Researcher: The target is a GntR-family transcriptional regulator from Verrucomicrobiota, or possibly one domain of it. The site is a mostly helical surface, and the design is an 85-residue minibinder.

Target sequence: MLLHLNPQSGLPLYRQMLRQIQERIAGGQLKAGEQLPSVRELSASLGVNPLTVAKVYQLLERDGTVETRRGQGTFVAAGKKPLAPAAQGRLLQPAVDQVVGEALHLGLPLSELQRLIEKTYADKSR

Starting binder sequence: SRRLRRLARRYFRLIAEIIRAAKGGRARYRRAVRALRSSTAREIAEVIEGYFDVGMEDVTDVDVDDEDAATDWFVESLELLARYS

Modelled complex:
């Protein structure tokens, strides 16, 4: 599982991880019943302390997003379904408002904002 | 568990020393960890270091002069790691 962590964003790494895992579930990239990597696997893959990963899994389990089966691992909880595109759009709306607002203040043309979005989407989808 | 608590209690002074260094901030913590000589000390430090990324209130609230409180806190950290291992 590849997450895009930014230590310089001002948001703690564990919050970035929580959000990105929840977004992958909402987008259907992680499906109900799918097994997540172990703490060791994800910690090694991301270069993140094992305790930090374990806290993320604990918070996801507390809110019902994942289930832990002793001796088998951690799984996306049963009944988790991807959000419809309209609902996904509503979740993203505050971030879109912020980006558009900043673009308007800078005088960045819409065409340039669209180009930046396309590039960023392509870069993070790889 | 009773075994995990007994083990953590054996290393209480080391755990308390590392917690105290962590309360002094990441830079002070890293200097203290570089001075550690044993592999056990480094393993304890690695566990505690993770709290810098999840918020230090869990660490700053630990009473390092209360052996039971410090021991229980560290055991909870180890149990957390074990649950998702």
């Amino acid at each position: 599982m590849l997450l895009h962590l930014n230590p310089q964003s001002g948001l703690p790494l564990y919050r970035q991880m929580l959000r990105q895992i929840q977004e992958r579930i909402a987008g259907g990239q992680l499906k109900a019943g799918e097994q997540l990597p172990s703490v060791r696997e994800l910690s090694a893959s991301l270069g993140v302390n094992p305790l930090t990963v374990a806290k993320v899994y604990q918070l996801l389990e507390r809110d019902g997003t994942v289930e832990t089966r002793r001796g088998q691992g951690t799984f996306v909880a049963a009944g988790k379904k991807p959000l419809a595109p309209a609902a996904q759009g509503r979740l993203l709306q505050p971030a879109v408002d912020q980006v558009v607002g900043e673009a308007l203040h800078l005088g960045l043309p819409l065409s340039e904002l669209q180009r930046l979005i396309e590039k960023t989407y392509a870069d993070k989808s790889r | 568990s009773r075994r995990l608590r007994r083990l953590a209690r054996r290393y209480f002074r080391l755990i308390a020393e590392i917690i105290r260094a962590a309360k002094g901030g990441r830079a002070r913590y890293r200097r203290a960890v570089r001075a550690l000589r044993s592999s056990t000390a480094r393993e304890i430090a690695e566990v505690i270091e993770g709290y810098f990324d999840v918020g230090m209130e869990d660490v700053t609230d630990v009473d390092v002069d209360d052996e039971d409180a410090a021991t229980d806190w560290f055991v909870e950290s180890l149990e957390l790691l074990a649950r998702y291992s």

How do they meet?

Modeller: Every structure and binding outcome here comes from computation, not measurement. The binder's third helix lies against target Tyr14, Asn49, Leu51, Thr52 and Lys55. Its fifth helix covers target Pro50, Leu51, Ala54, Lys55, Tyr57 and Gln58, with polar bonds to Glu61. Each variant is compared with the parent sequence, meaning the best design so far.

Researcher: Would the binder swap p.Tyr51Lys disrupt binding?

Modeller: Yes, predicted binding is badly disrupted. Lysine still meets target Leu51, but binder Gly50 loses its backbone hydrogen bond to target Thr52, and nearby packing loosens. A charged chain may suit that leucine less well than a ring.

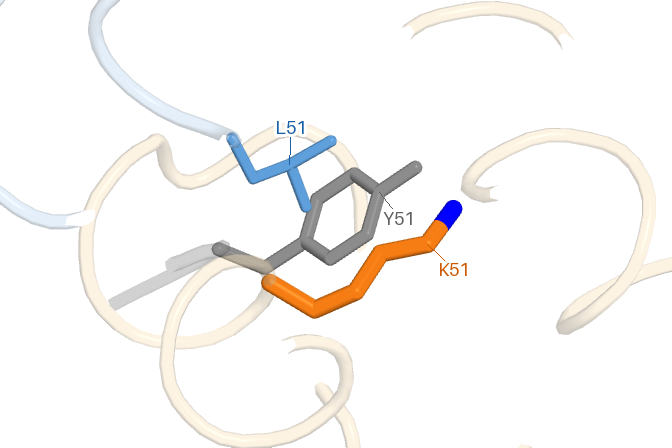
The p.Tyr51Lys swap beside target Leu51, with the old side chain gray, the new one orange and the target blue. The close-ups each come from a single predicted structure, whose polar contacts are dashed; only those that persist from model to model count as bonds in the text.

Researcher: Is p.Ser77Gly harmful or helpful?

Modeller: Very harmful, the prediction suggests. Both residues only graze target Leu51, and although contacts form elsewhere, binder Gly50 loses its bond to target Thr52. Glycine may destabilize the fifth helix, but the local contacts don't explain the drop.

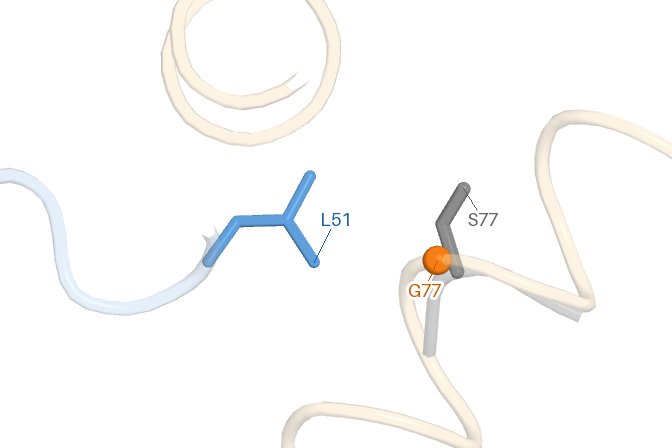
The p.Ser77Gly swap near target Leu51.

Researcher: What would you expect p.Gly50Ala + p.Leu81Ile to do to binding strength, if anything?

Modeller: Probably weaken it greatly. Binder Ala50 touches target Asn49 and Leu51 but lacks glycine's bond to Thr52, while binder Ile81 still meets target Pro50 and Leu51. The added methyl may prevent a close backbone approach, though neither swap is isolated.

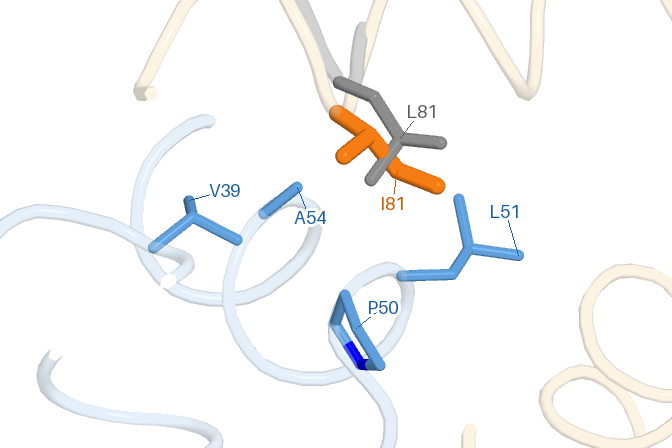
The p.Leu81Ile swap among target Val39, Pro50, Leu51 and Ala54.

Researcher: Would p.Tyr51Trp disrupt binding?

Modeller: Yes, severely, in the model. Tryptophan keeps the contact with target Leu51 and also reaches Lys55. The added contacts don't explain the loss, but an aromatic ring alone is apparently not enough.

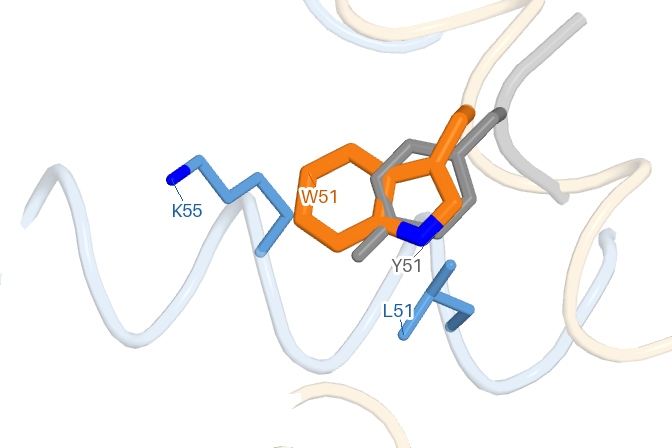
The p.Tyr51Trp swap beside target Leu51 and Lys55.

Researcher: Is p.Glu46Asp + p.Gly55Glu harmful or helpful?

Modeller: Helpful, by prediction, so both swaps enter the parent sequence. Binder Asp46 keeps the backbone hydrogen bond to target Asn49. In a binder loop, Gly55 has no lasting partner, whereas Glu55 rests against target Tyr14, hydrogen-bonds to it and forms a salt bridge with target Arg15. That charge pairing is a plausible source of the gain, though the swaps come together.

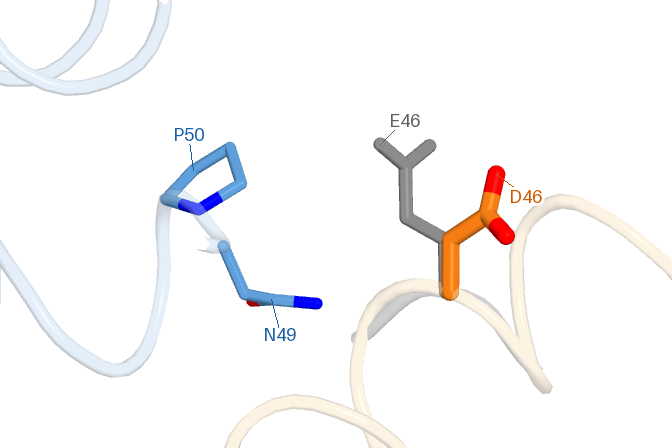
The p.Glu46Asp swap beside target Asn49 and Pro50.

Researcher: What should p.Tyr84His do to binding strength?

Modeller: I expect it to fall sharply. Binder Tyr84, on the fifth helix, lies against target Ala54, Tyr57, Gln58 and Glu61, hydrogen-bonding to the last. Histidine keeps the backbone bond to target Val39 and gains a bond to Thr68, but leaves Gln58 and Glu61. The smaller ring probably cannot span the patch.

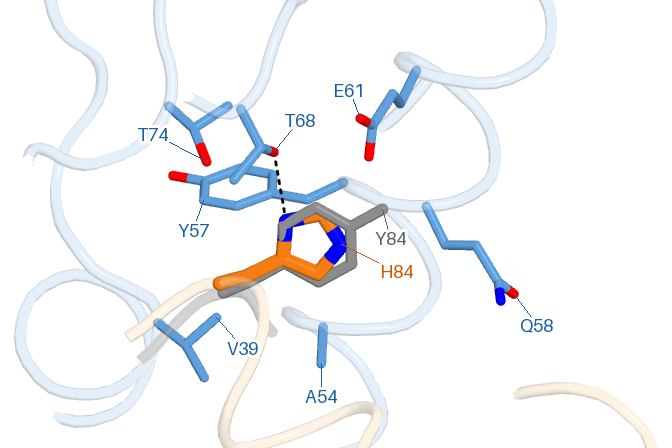
The p.Tyr84His swap among target Val39, Ala54, Tyr57, Gln58, Glu61 and Thr68.

Researcher: Would p.Asp53Glu + p.Glu55Lys disrupt binding?

Modeller: Yes, the prediction is far worse. The binder cannot be placed reliably, so its new contacts are unknown. Lysine replaces the acidic partner of target Arg15 and may repel it, but the other swap could also matter.

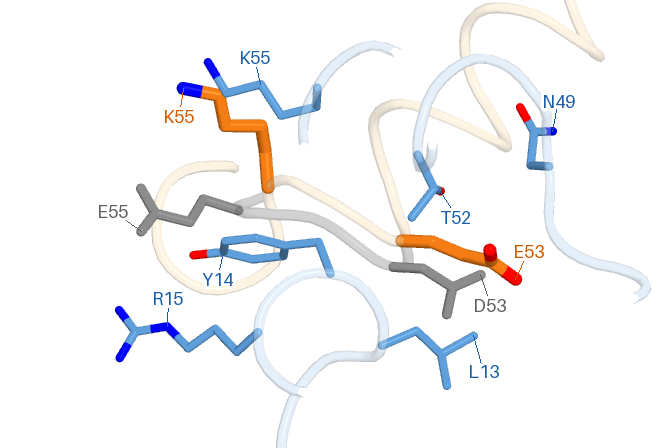
The p.Asp53Glu + p.Glu55Lys swaps with target Leu13, Tyr14, Arg15 and Thr52.

Researcher: Is p.Val54Leu + p.Glu55Gln harmful or helpful?

Modeller: Harmful, as modelled. Binder Val54 touches target Tyr14, Thr52 and Lys55, while leucine meets only Leu51 and Thr52. Binder Gln55 gives up the links to target Tyr14 and Arg15. Altered shape, lost charge or both may be responsible.

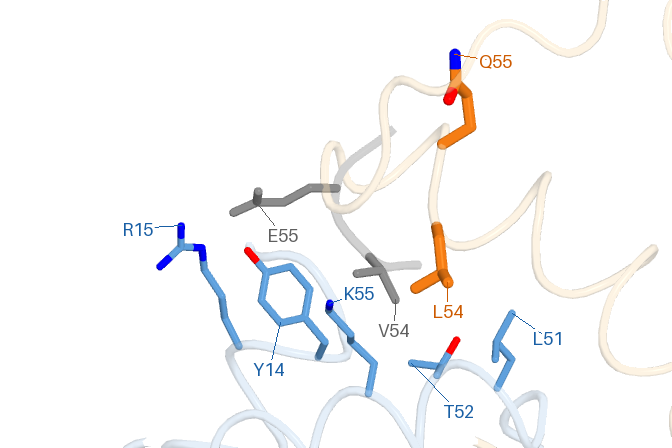
The p.Val54Leu + p.Glu55Gln swaps with target Tyr14, Arg15, Leu51, Thr52 and Lys55.

Researcher: What do you expect from p.Glu49Phe?

Modeller: Much weaker predicted binding. Binder Glu49 only brushes target Asn49, yet the variant has no dependable placement. The contacts offer no explanation.

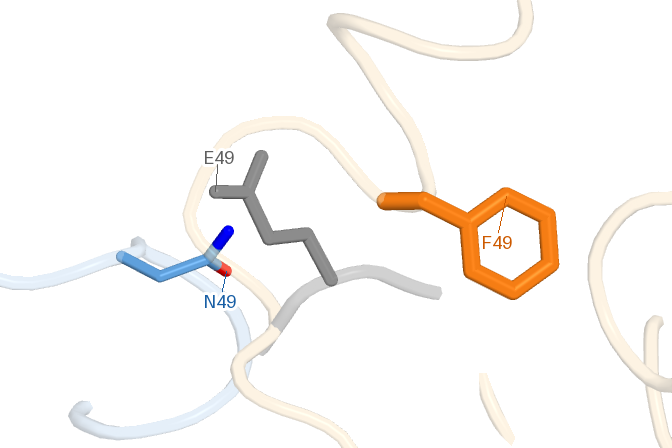
The p.Glu49Phe variant laid onto the parent's pose, near target Asn49.

Researcher: Would p.Gly50Ala + p.Val54Ser disrupt binding?

Modeller: Yes, computed binding weakens. Binder Ala50 touches target Leu51 instead of bonding to Thr52, and binder Ser54 keeps none of valine's packing. The binder shifts, gaining contacts with target Arg40 and losing the hydrogen bond from its Glu55 to target Tyr14. Either swap could unseat the third helix.

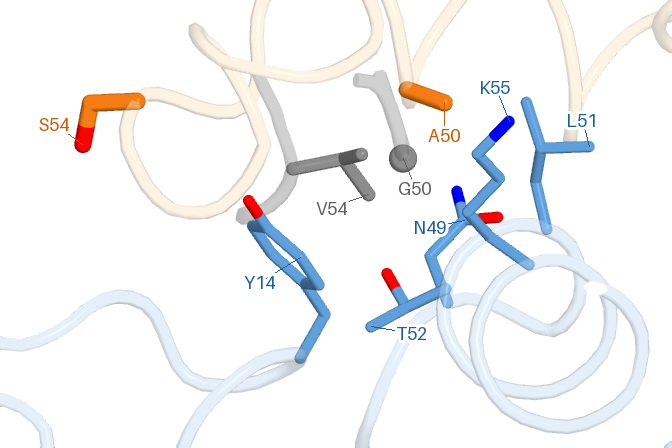
The p.Gly50Ala + p.Val54Ser swaps with target Tyr14, Asn49, Leu51, Thr52 and Lys55.

Researcher: Is p.Asp53Glu alone harmful or helpful?

Modeller: Very harmful, by prediction. Binder Asp53 sits against target Leu13 and bonds backbone to backbone with Tyr14. Glutamate instead hydrogen-bonds to target Thr52 and the Asn49 backbone. The charge is unchanged, so the extra length seems to be the problem.

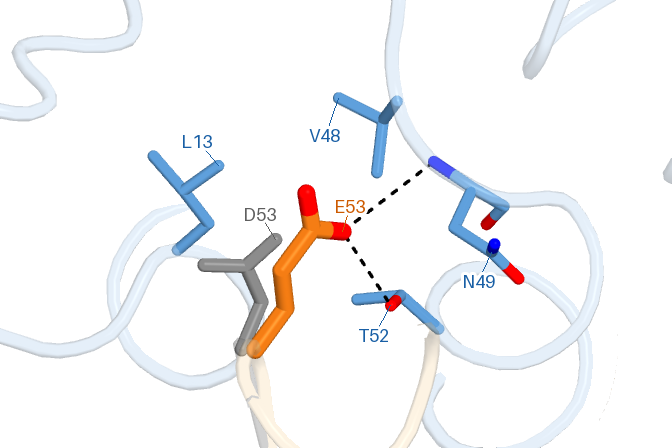
The p.Asp53Glu swap among target Leu13, Val48, Asn49 and Thr52.

Researcher: What would p.Glu55Asn do to binding strength?

Modeller: I expect a large loss. Asparagine merely skims target Lys55, giving up glutamate's hold on Tyr14 and Arg15. This single swap supports a role for binder Glu55, probably through both reach and charge.

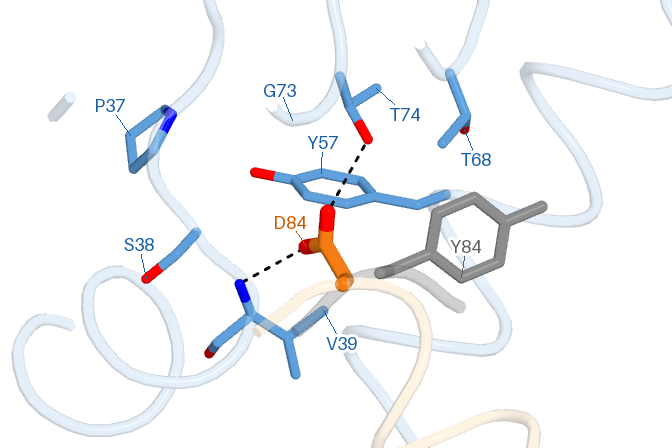
Researcher: Would p.Glu49Gly + p.Tyr84Asp disrupt binding?

Modeller: Yes, predicted binding is far weaker. No trustworthy arrangement of the complex emerges. Aspartate removes the ring of binder Tyr84 and could repel target Glu61, while glycine may loosen the third helix. Their effects cannot be separated.

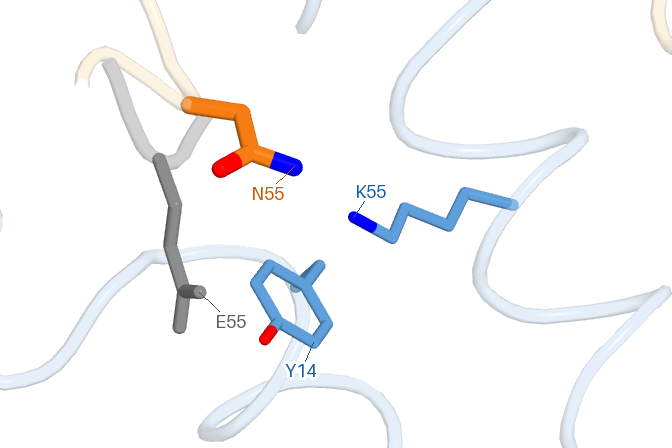
Researcher: Is p.Val54Ile harmful or helpful?

Modeller: Helpful, in the model, and it joins the parent sequence. Isoleucine keeps valine's contacts with target Tyr14, Thr52 and Lys55 and adds Leu51, although binder Asp58 loses its salt bridge to target Lys55. It seems to fill the space better while preserving valine's branching next to the backbone, which leucine lacks.

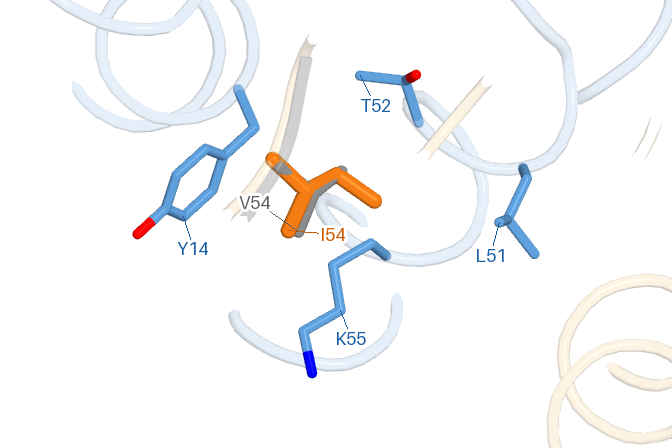
The p.Val54Ile swap among target Tyr14, Leu51, Thr52 and Lys55.

Researcher: What do you expect from p.Leu80Met + p.Leu81Phe?

Modeller: Far weaker computed binding. Together, the binder's leucines cover target Pro50, Leu51, Ala54, Lys55 and Gln58, but the variant cannot be positioned with confidence. Both replacements are hydrophobic, so shape probably matters at one or both positions.

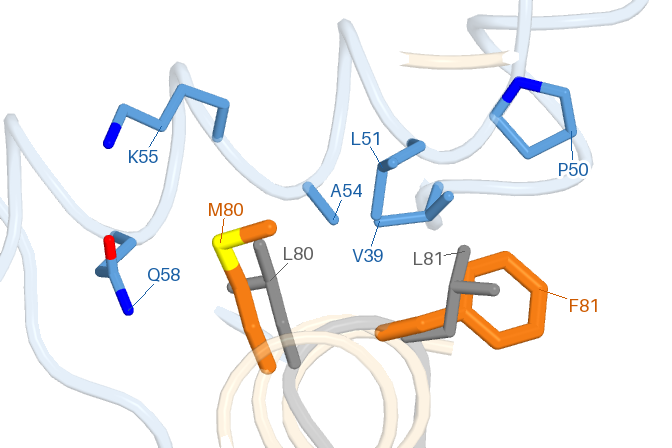
The p.Leu80Met + p.Leu81Phe swaps with target Pro50, Leu51, Ala54, Lys55 and Gln58.

Researcher: Would p.Ile54Ser disrupt binding?

Modeller: Yes, severely, by prediction. Serine loses isoleucine's packing and the binder shifts, breaking contacts made by its Gly50, Tyr51 and Asp53. A small polar side chain apparently cannot anchor this helix.

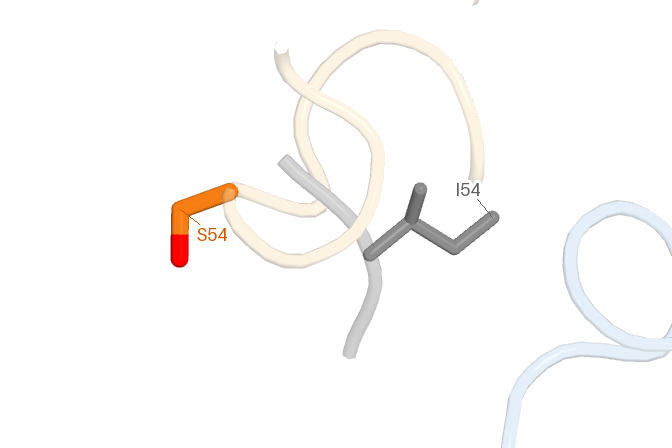
The p.Ile54Ser swap, with the old binder laid onto the new pose and no target residue close enough to draw.

Researcher: Is p.Ile54Gln + p.Tyr84Phe harmful or helpful?

Modeller: Very harmful, as modelled. Binder Gln54 only grazes target Leu51 and Thr52, and neighbouring third-helix contacts disappear. Binder Phe84 keeps much of the ring packing but has no hydroxyl for target Glu61. The helix losses resemble those with serine, though either swap may contribute.

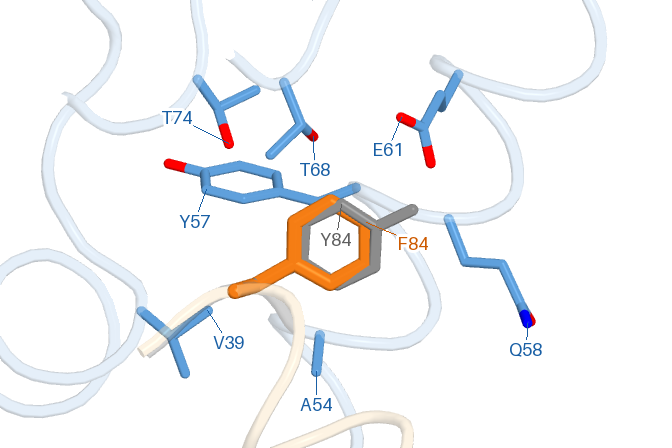
The p.Tyr84Phe swap among target Val39, Ala54, Tyr57, Gln58 and Glu61.

Researcher: What would p.Asp53Asn do to binding strength, if anything?

Modeller: I expect it to drop greatly. Asparagine keeps the contacts with target Leu13 and Thr52 and the backbone bond to Tyr14, so contacts don't explain it. Given the glutamate result, both charge and short length may matter.

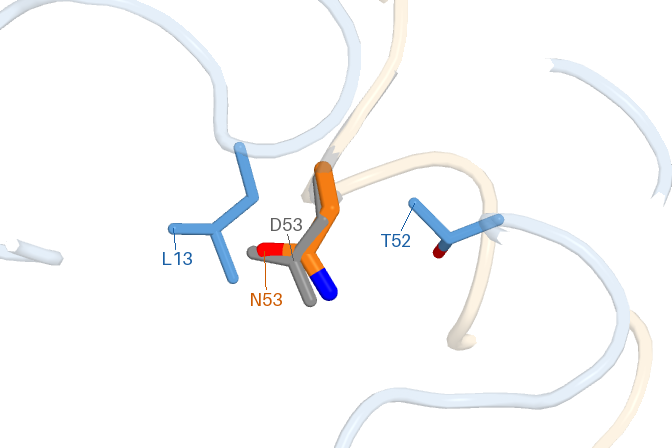
The p.Asp53Asn swap beside target Leu13 and Thr52.

Researcher: Which design comes out best overall?

Modeller: The one carrying p.Glu46Asp + p.Val54Ile + p.Gly55Glu. It is predicted to bind better than the start, with a confidently modelled interface.

Final sequence: SRRLRRLARRYFRLIAEIIRAAKGGRARYRRAVRALRSSTAREIADVIEGYFDIEMEDVTDVDVDDEDAATDWFVESLELLARYS

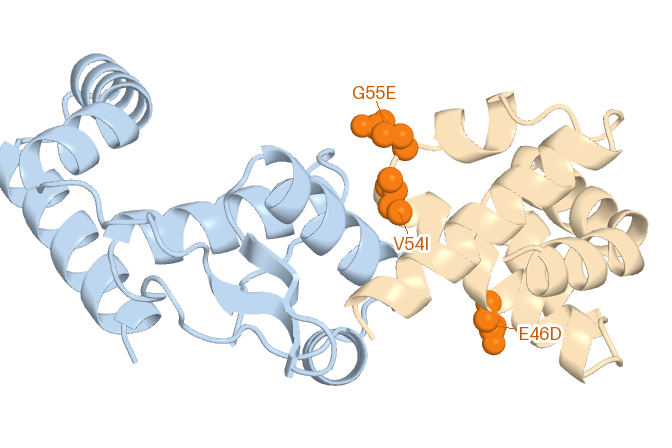
The final complex, with the target pale blue, the binder pale orange and side chains that differ from the start as orange spheres.

Researcher: What does this target want from a binder?

Modeller: The predictions favor a branched hydrophobic residue at binder position 54, preferably isoleucine, nestled among target Tyr14, Leu51, Thr52 and Lys55. They favor acids on either side: a short Asp53 beside target Leu13, and a longer Glu55 reaching target Tyr14 and Arg15. Binder Tyr51 is preferred against target Leu51, and binder Tyr84 spans the patch from target Ala54 to Glu61. Binder Gly50, Leu80 and Leu81 look worth keeping, though that evidence comes from paired swaps, and binder Asp46 has no separately shown benefit.

They disfavor polar residues at binder position 54, losing the charge at 53 or 55, lengthening 53, and the replacements tried for either tyrosine. Even binder Glu49 and Ser77, which hardly reach the target, call for caution, and extra contacts alone do not guarantee better predicted binding.